# Mutating an antibody against the antitoxin HigA-1

The target is HigA-1, an antitoxin from Rhodospirillaceae. Its site combines a largely hydrophobic helical surface with neighbouring loops.

Target sequence: MYKLNREPTHPGVILKEFFLEPNNISVLAFAAEAGLSRKHLSQIVNGHAGITPDTAVRIAAVIGNTAQFWMNGQTAYDLWHAEKRLAEGKPVRRNAFAIKRRDEAA

Starting antibody Fv: VH: EVQLVESGGGLVQPGGSLRLSCAASEFTDDKPLMSWVRQAPGKGLEWVSVIFNAGMSEYADSVKGRFTISRDSSKNTLYLQMNSLRAEDTAVYYCARQESSIPFPYWGQGTLVTVSS VL: DIQMTQPPSPLFASVGDRVTITCRASQSISKKLAWYQQKPGKAPKLLIYKASNLQSGVPSRFSGSGSETEFTLTISSLQPDDFATYYCQQSYSLPFTFGQGTKVEIK

Folding the sequences together gives this model.
């Protein structure tokens, strides 16, 4: 059953608080290694810009993890905000067409 | 105070699966880190997995590809899905919660997983 | 991975003794070191975080010191309740790692 959860932490904030700051890596230094402008990375780590797939690949390479890790975080953040806007805006009728999918069983 | 209660442990054969649960009290935290830490009988503590956010998780090499950590934030519940279990996975499994800059001030009581023929 | 090394167990002591347990990291972890106490059948209990900060509710006879690679947990006057196993843990980088433990036993 779907329910509006708590707002996920922005993945840029996760990058700053759990990867950069604990390792004494400045935004300037990380941006240089990732091939990102310092301004753009600053917006990301402060939660003002999202992580795009291109940015996720660059961040993951420098961190040593996967782009999917970062995209999952961004997706969760974006979906939460989209669901919040839906809940606060014009109603959308769930399952409006009672769609039934034909199984591929023989 | 934060309270954590693990469940789902038991006896399972090698190659089997179990899902552990950790119920958290009504404590509200904007950025909770949740981890699983295990302790084989008579041995030390071993960190297993952490979840930062939905889908943002990391694993110890010994369990990577076999274990999946997840969280249902609407129920304040942490899960550990354990697949392809091996004898060396036998341990008491603790859930633990990091609060701000403090590593693990909150631990559950643990749940025993025994992997044996 | 950062390896955490504690001295061999057990460490024998008497009530009233000053007990010192050391922990060494295989590389610098700044002050990102915690100490835990564990008794049989119980979950670990956080004693010290950030190398020297006393967790709320922990008796003042416990103290921690050190930085970078060398760390010490000190019990100024051992009490009967302090016979337990003590673990150090680094929180500097993943994977989080623990020392193998130092058991304090009655002499």
């Amino acid at each position: 059953m779907y329910k509006l959860n708590r707002e996920p932490t922005h993945p840029g904030v996760i990058l700053k608080e759990f990867f950069l700051e604990p390792n004494n890596i400045s935004v300037l230094a990380f941006a240089a290694e990732a091939g990102l402008s310092r301004k753009h990375l600053s917006q990301i780590v402060n939660g003002h810009a999202g992580i795009t797939p291109d940015t996720a690949v660059r961040i993951a390479a420098v961190i040593g993890n996967t782009a999917q890790f970062w995209m999952n975080g961004q997706t969760a953040y974006d979906l939460w905000h989209a669901e919040k806007r839906l809940a606060e805006g014009k109603p959308v009728r769930r399952n409006a067409f009672a769609i039934k999918r034909r199984d591929e069983a023989a | 105070e934060v309270q954590l209660v693990e469940s789902g442990g038991g006896l399972v054969q090698p190659g089997g699966s179990l899902r552990l649960s950790c119920a958290a009290s009504e404590f509200t935290d904007d950025k909770p880190l949740m981890s699983w830490v295990r302790q084989a009988p008579g041995k030390g503590l071993e960190w297993v997995s952490v979840i930062f956010n939905a889908g943002m998780s990391e694993y110890a090499d010994s369990v990577k590809g076999r274990f999946t950590i997840s969280r249902d934030s609407s129920k304040n519940t942490l899960y550990l899905q354990m697949n392809s279990l091996r004898a060396e996975d036998t341990a008491v499994y603790y859930c633990a919660r990091q609060e701000s800059s403090i590593p693990f001030p909150y631990w559950g009581q643990g749940t025993l997983v025994t992997v044996s023929s | 991975d950062i390896q955490m090394t504690q001295p061999p167990s057990p460490l024998f002591a008497s009530v009233g003794d000053r007990v010192t347990i050391t922990c060494r990291a295989s590389q610098s972890i700044s002050k990102k070191l915690a100490w835990y106490q564990q008794k049989p059948g119980k979950a670990p209990k956080l004693l010290i975080y950030k190398a020297s900060n006393l967790q709320s509710g922990v008796p003042s006879r416990f103290s921690g010191s050190g930085s970078e690679t060398e760390f010490t947990l000190t019990i100024s006057s051992l009490q009967p309740d302090d016979f337990a196993t003590y673990y150090c843990q680094q929180s500097y980088s993943l994977p989080f790692t623990f020392g193998q433990g130092t058991k304090v036993e009655i002499k």

Target residues Ile14, Phe18, Phe19 and Phe69 form a nonpolar patch, with polar residues such as Thr9, Glu17, Asn65 and Asn72 nearby. Numbering is sequential along each chain. Antibody residues are marked heavy or light, and unmarked residues belong to the target.

All structures and binding outcomes here are computed predictions, not measurements. Each variant is made from and compared with the parent sequence, the best design so far.

## Light K32R

Light Lys32 rests against Pro22. Is K32R likely to hurt the interaction with the target?

Prediction: No, it probably stays about the same, and the parent is kept. Arginine adds hydrogen bonds to Asn23 and the Pro22 backbone, which may merely replace bonds to water.

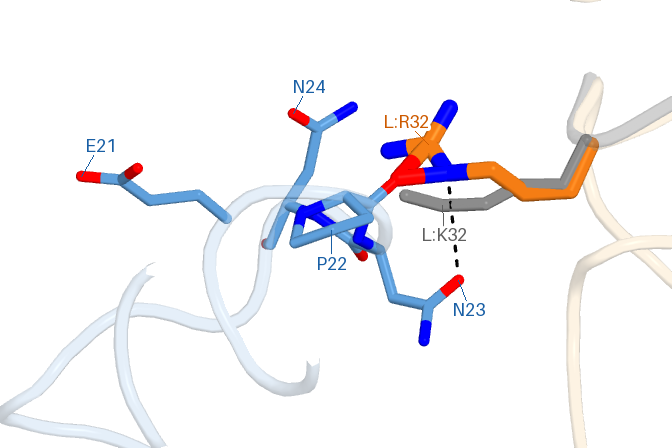
Light K32R near Pro22 and Asn23, with the old side chain gray, the new one orange and target residues blue. The close-ups each come from a single predicted structure, whose polar contacts are dashed; the discussion ignores those that don't recur across predictions.

## Heavy E58R

Heavy Glu58 lies against Phe69. Would the E58R variant be expected to bind more weakly than the parent sequence, or more strongly?

Prediction: Far more weakly, most likely. No reliable complex emerges, so a poor fit for the longer, oppositely charged side chain is only an inference.

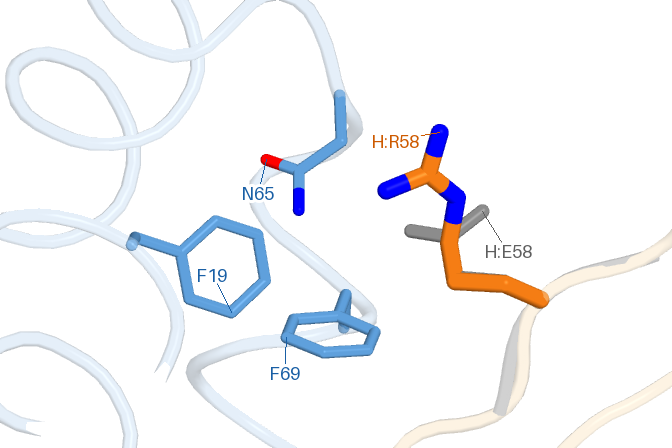
Heavy E58R laid onto the parent's pose, near Phe19, Asn65 and Phe69.

## Heavy N53L and A54G

Heavy Asn53 contacts Pro8 and hydrogen-bonds to the Thr9 backbone, while heavy Ala54 grazes Asn72, Gly73 and Ala76. Could these mutations weaken the interaction?

Prediction: Yes, they likely weaken it greatly. The antibody cannot be placed confidently. Leucine's side chain cannot hydrogen-bond, and glycine may loosen the loop; either could be responsible.

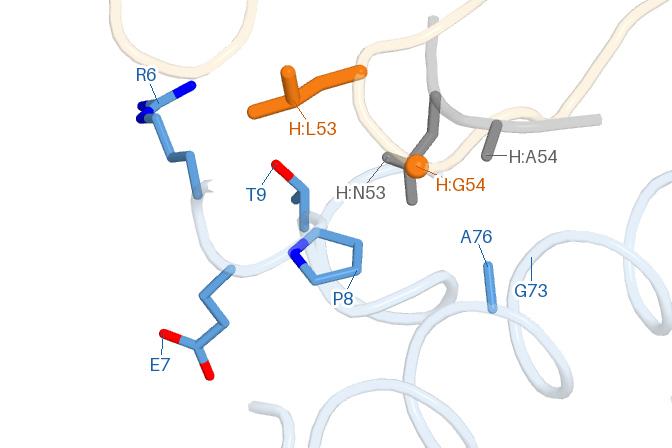
Heavy N53L and A54G near Pro8, Thr9, Gly73 and Ala76.

## Heavy D29V and S57F

Heavy Asp29 only brushes Arg6, as heavy Ser57 does Phe69. For this variant, in which direction does predicted binding change, if at all?

Prediction: No clear change, so the parent stays. Valine finds no lasting contact and phenylalanine still only skims Phe69, suggesting that little extra surface is buried.

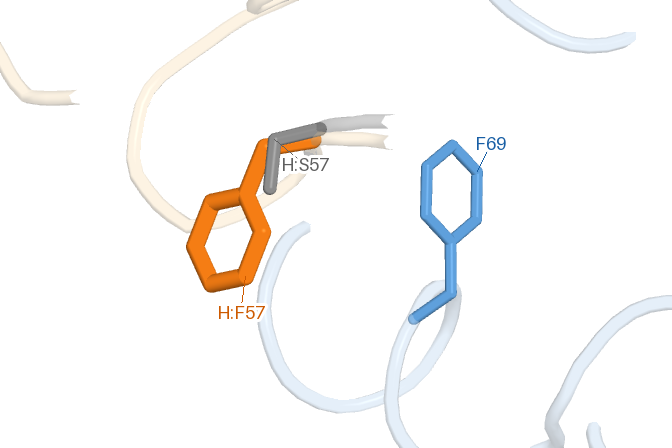
Heavy S57F beside Phe69.

## Heavy F52E and light Y92M

Heavy Phe52 nestles among Ile14, Phe18, Phe19 and Phe69; light Tyr92 grazes Asn23. Are these mutations likely to hurt the interaction?

Prediction: Yes, they likely hurt it severely. No dependable pose results. Burying a charge in the nonpolar patch is a plausible cause, though the light mutation may contribute.

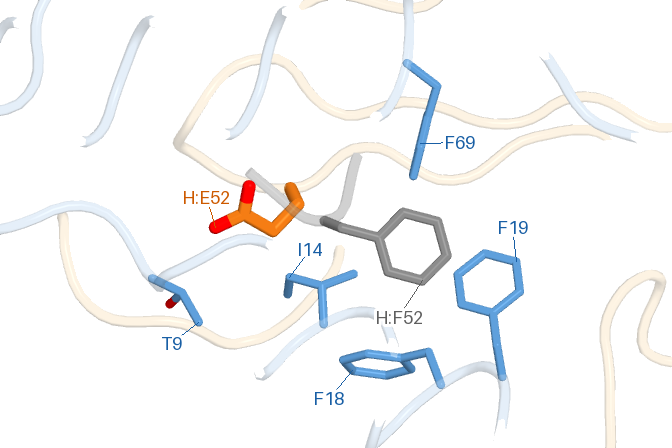
Heavy F52E with Ile14, Phe18, Phe19 and Phe69.

## Heavy D30S and N53F

The heavy Asp30 backbone hydrogen-bonds to Thr9, while heavy Asn53 meets Pro8 and bonds to the Thr9 backbone. Would this variant's modelled binding be weaker or stronger?

Prediction: Much weaker, most likely. Its placement is uncertain. Phenylalanine brings bulk and no hydrogen-bonding group, but its effect cannot be separated from the serine's.

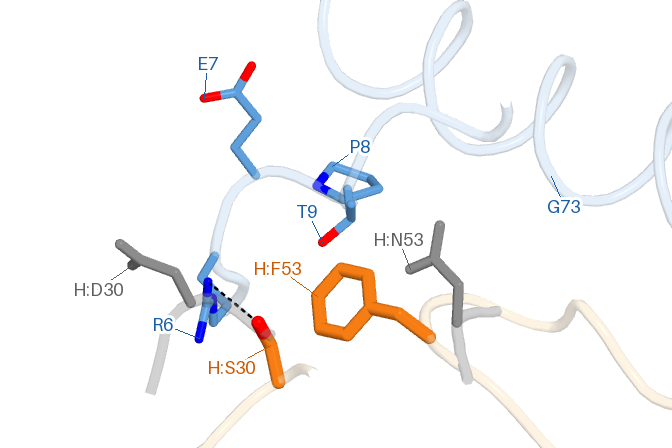
Heavy N53F and D30S near Arg6, Pro8 and Thr9.

## Heavy A54T

Heavy Ala54 sits just within reach of Asn72, Gly73 and Ala76. Could A54T weaken the interaction?

Prediction: Yes, it likely weakens it sharply. No trustworthy complex forms in the model, perhaps because a branched side chain has no room so close to the target helix.

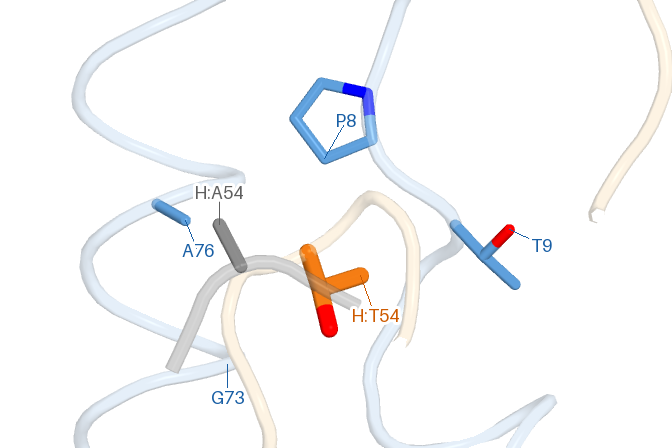
Heavy A54T near Pro8, Thr9, Gly73 and Ala76.

## Heavy G55A and I102N

Heavy Gly55 makes a backbone hydrogen bond to Asn72; heavy Ile102 has no stable target contact. Which way, if any, does predicted binding move?

Prediction: Upward: binding improves, and this variant becomes the parent sequence. Alanine now leans on Asn72, and light Tyr92 on Asn23. Heavy Asp30 and Asn76 lose their hydrogen bonds to Thr9 and Arg6, and heavy Asn53 leaves Pro8. The added methyl may improve the fit, but neither mutation can be credited alone.

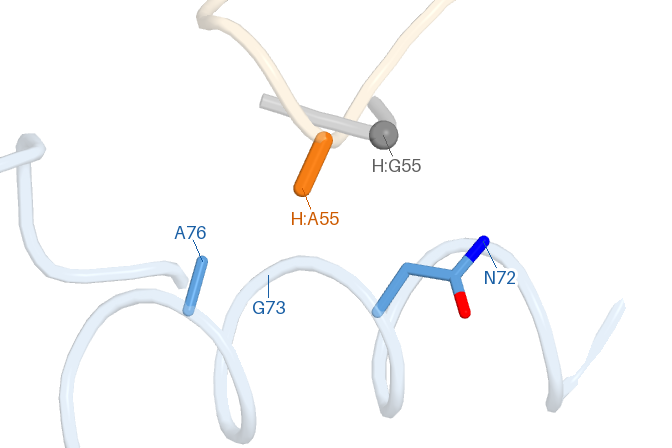
Heavy G55A beside Asn72, Gly73 and Ala76.

## Heavy N53D and S100K

Heavy Asn53 hydrogen-bonds to the Thr9 backbone; heavy Ser100 has no consistent target partner. Is this pair likely to hurt the interaction?

Prediction: No, it probably stays about the same, and the parent is retained. In a shifted pose, aspartate keeps the backbone bond, adds another to Thr9 and forms a salt bridge with Arg6, while lysine meets Glu17. These gains may be offset as heavy Arg71 nears the like-charged Arg6 and heavy Ala55 trades Asn72 for Tyr2.

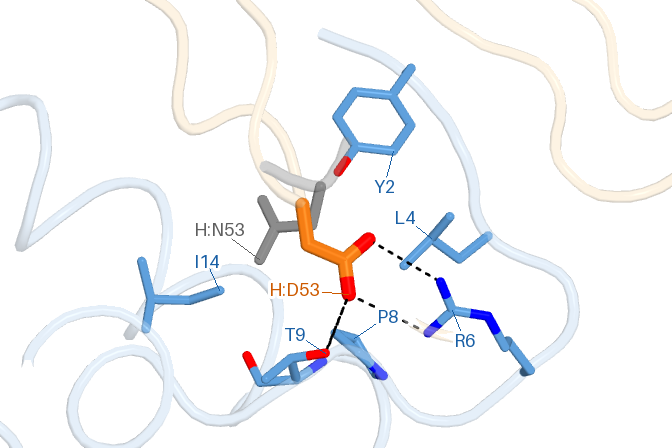
Heavy N53D near Tyr2, Arg6 and Thr9.

## Heavy S100K

Heavy Ser100, in CDR-H3, makes no lasting target contact. Would S100K alone be expected to make binding weaker or stronger?

Prediction: Stronger, most likely, and it joins the parent sequence. Lysine has no steady partner either, so contacts do not explain the gain. The comparison suggests that N53D cancels this benefit in the preceding variant.

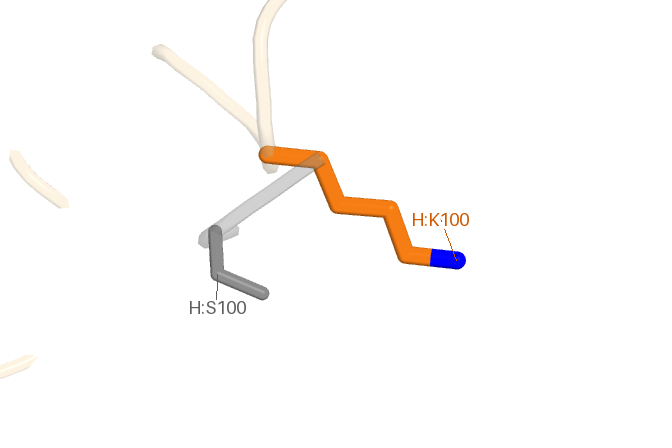
Heavy S100K, with no target residue close enough to draw.

## Heavy A55G and E58A

Heavy Ala55 contacts Asn72. In the current parent, heavy Glu58 hydrogen-bonds to Asn65 as well as touching Phe69. Could these mutations weaken the interaction?

Prediction: Yes, likely by a wide margin. The pose shifts, glycine regains its backbone bond to Asn72, and the new alanine holds neither Asn65 nor Phe69. Both truncations may contribute.

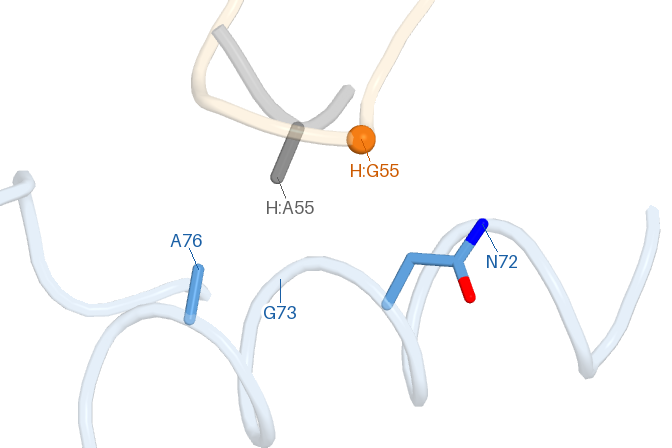
Heavy A55G beside Asn72, Gly73 and Ala76.

## Heavy E58D and light K32N

Heavy Glu58 engages Asn65 and Phe69, while light Lys32 bonds to the Pro22 backbone and touches Asn23. What is the direction of any change in predicted binding?

Prediction: Downward: binding deteriorates. Aspartate keeps the charge but loses both contacts, suggesting that reach matters. Asparagine hydrogen-bonds to Asn23 but gives up Pro22, which may also count.

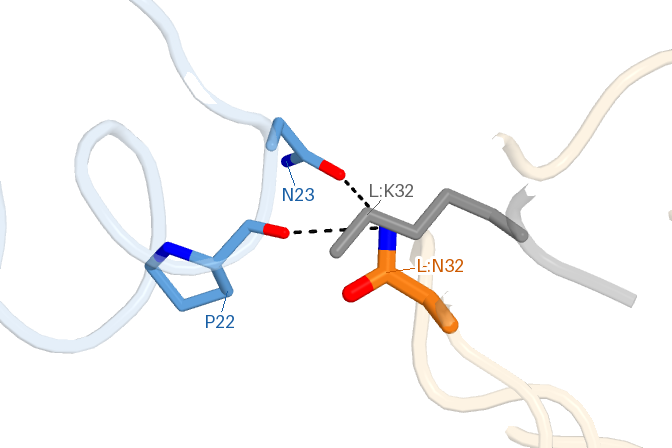
Light K32N beside Pro22 and Asn23.

## Heavy N53Y

In this parent, heavy Asn53 only brushes Thr9 and Ile14. Is N53Y likely to hurt the interaction?

Prediction: Yes, it likely hurts it badly. Tyrosine bonds to the Arg6 backbone and lies along Glu7 and Pro8, but the pose shifts, possibly to make room for the ring.

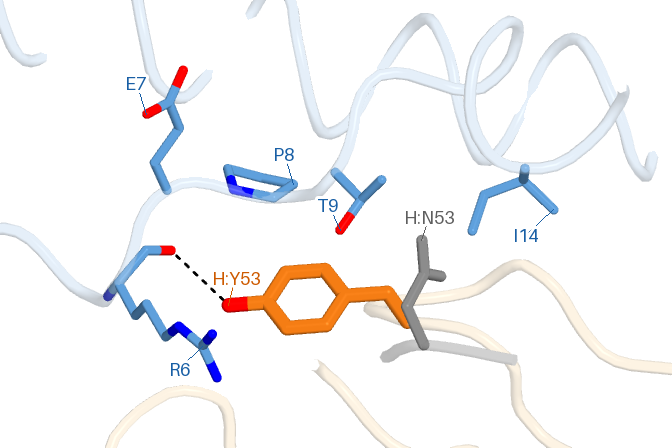
Heavy N53Y near Arg6, Glu7, Pro8 and Thr9.

## Heavy L33M and N53I

Heavy Leu33 rests on Phe18, and heavy Asn53 grazes Thr9 and Ile14. Would this variant's modelled binding be weaker or stronger than the parent's?

Prediction: Far weaker, most likely. Methionine retains Phe18 and isoleucine presses against Pro8, Thr9 and Ile14, while heavy Glu58 loses its bond to Asn65. Isoleucine may suit the polar loop backbone poorly, though its effect is not isolated.

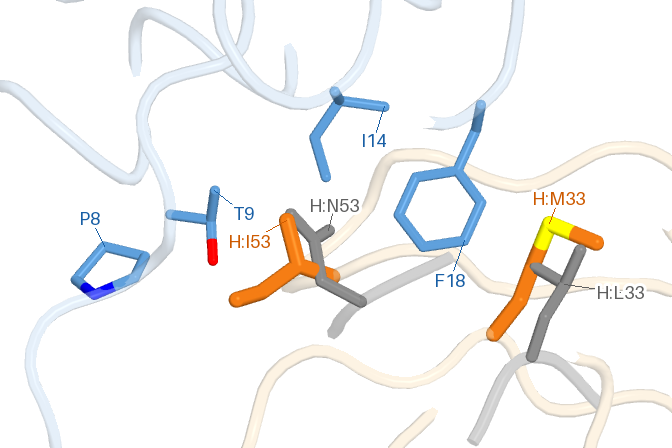
Heavy N53I and L33M with Pro8, Thr9, Ile14 and Phe18.

## Heavy F52N

Heavy Phe52 covers Ile14, Phe18, Phe19 and Phe69. Could F52N weaken the interaction?

Prediction: Yes, it likely weakens it drastically. No convincing pose remains, presumably because a small polar amide cannot replace a ring against this patch.

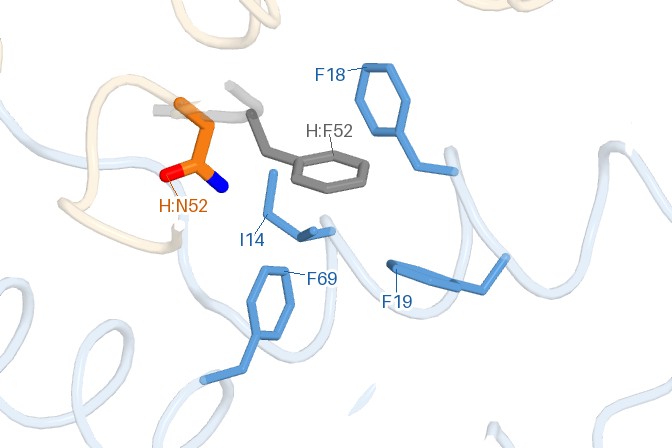
Heavy F52N with Ile14, Phe18, Phe19 and Phe69.

## Heavy E58M and light Y92S

Heavy Glu58 spans Asn65 and Phe69; light Tyr92 skims Asn23. In which direction, if any, does predicted binding go?

Prediction: Downward: binding worsens. Methionine keeps the Phe69 contact without the Asn65 bond, and serine hydrogen-bonds to Asn23. The lost bond may outweigh the new ones, although either mutation could carry the cost.

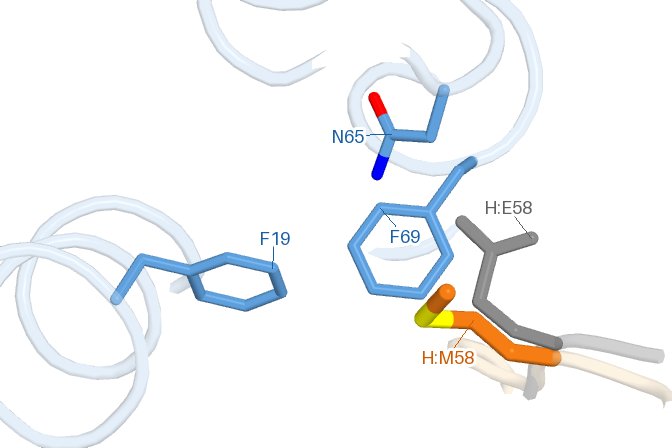
Heavy E58M near Phe19, Asn65 and Phe69.

## Heavy F52Y and light Y92I

Heavy Phe52 sits in the nonpolar patch, and light Tyr92 lightly touches Asn23. Are these mutations likely to hurt the interaction?

Prediction: No, they should actually help, and both are kept. Tyrosine preserves the ring's contacts, and isoleucine still only grazes Asn23. The contacts reveal neither why the pair helps nor which mutation matters.

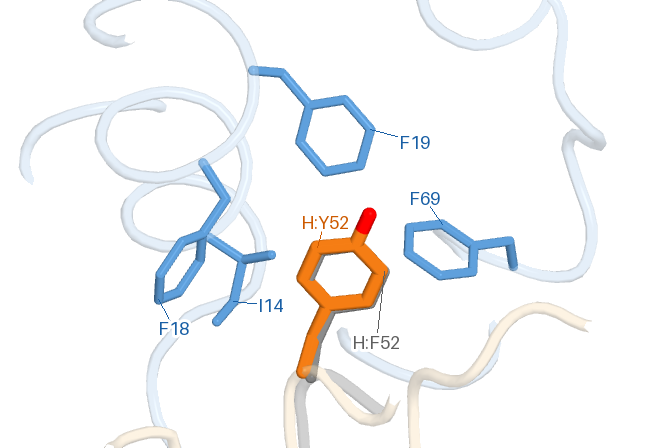
Heavy F52Y with Ile14, Phe18, Phe19 and Phe69.

## The resulting design

The best design carries heavy F52Y, G55A, S100K and I102N with light Y92I, and is predicted to bind far better than the start.

Final sequence: VH: EVQLVESGGGLVQPGGSLRLSCAASEFTDDKPLMSWVRQAPGKGLEWVSVIYNAAMSEYADSVKGRFTISRDSSKNTLYLQMNSLRAEDTAVYYCARQEKSNPFPYWGQGTLVTVSS VL: DIQMTQPPSPLFASVGDRVTITCRASQSISKKLAWYQQKPGKAPKLLIYKASNLQSGVPSRFSGSGSETEFTLTISSLQPDDFATYYCQQSISLPFTFGQGTKVEIK

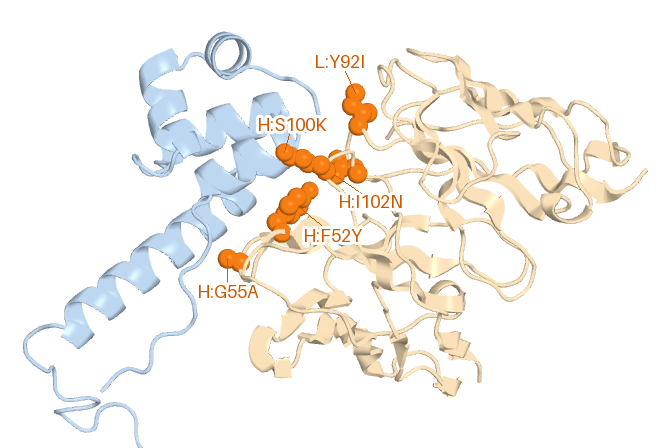
The final complex, with the target pale blue, the antibody pale orange and side chains that differ from the start as orange spheres.

## What HigA-1 wants from a binder

The predictions favor a hydrophobic core built on CDR-H2: an aromatic ring at heavy 52 against Ile14, Phe18, Phe19 and Phe69. Heavy Leu33 supports it, as does heavy Met56, which is never varied.

Around that core, they favor a small polar residue at heavy 53, preferably asparagine, facing the Thr9 backbone. They also favor alanine at heavy 54 and glutamate at heavy 58, long enough to reach Asn65 and Phe69. Heavy Ala55 has support only from paired mutations. Lysine is preferred at heavy 100; in the final model it forms a salt bridge with Glu21, as heavy Lys31 does with Glu17.

The predictions argue against nonaromatic polar residues at heavy 52, bulky or hydrophobic ones at heavy 53, threonine at heavy 54, and shortening, neutralizing or reversing the charged side chain at heavy 58.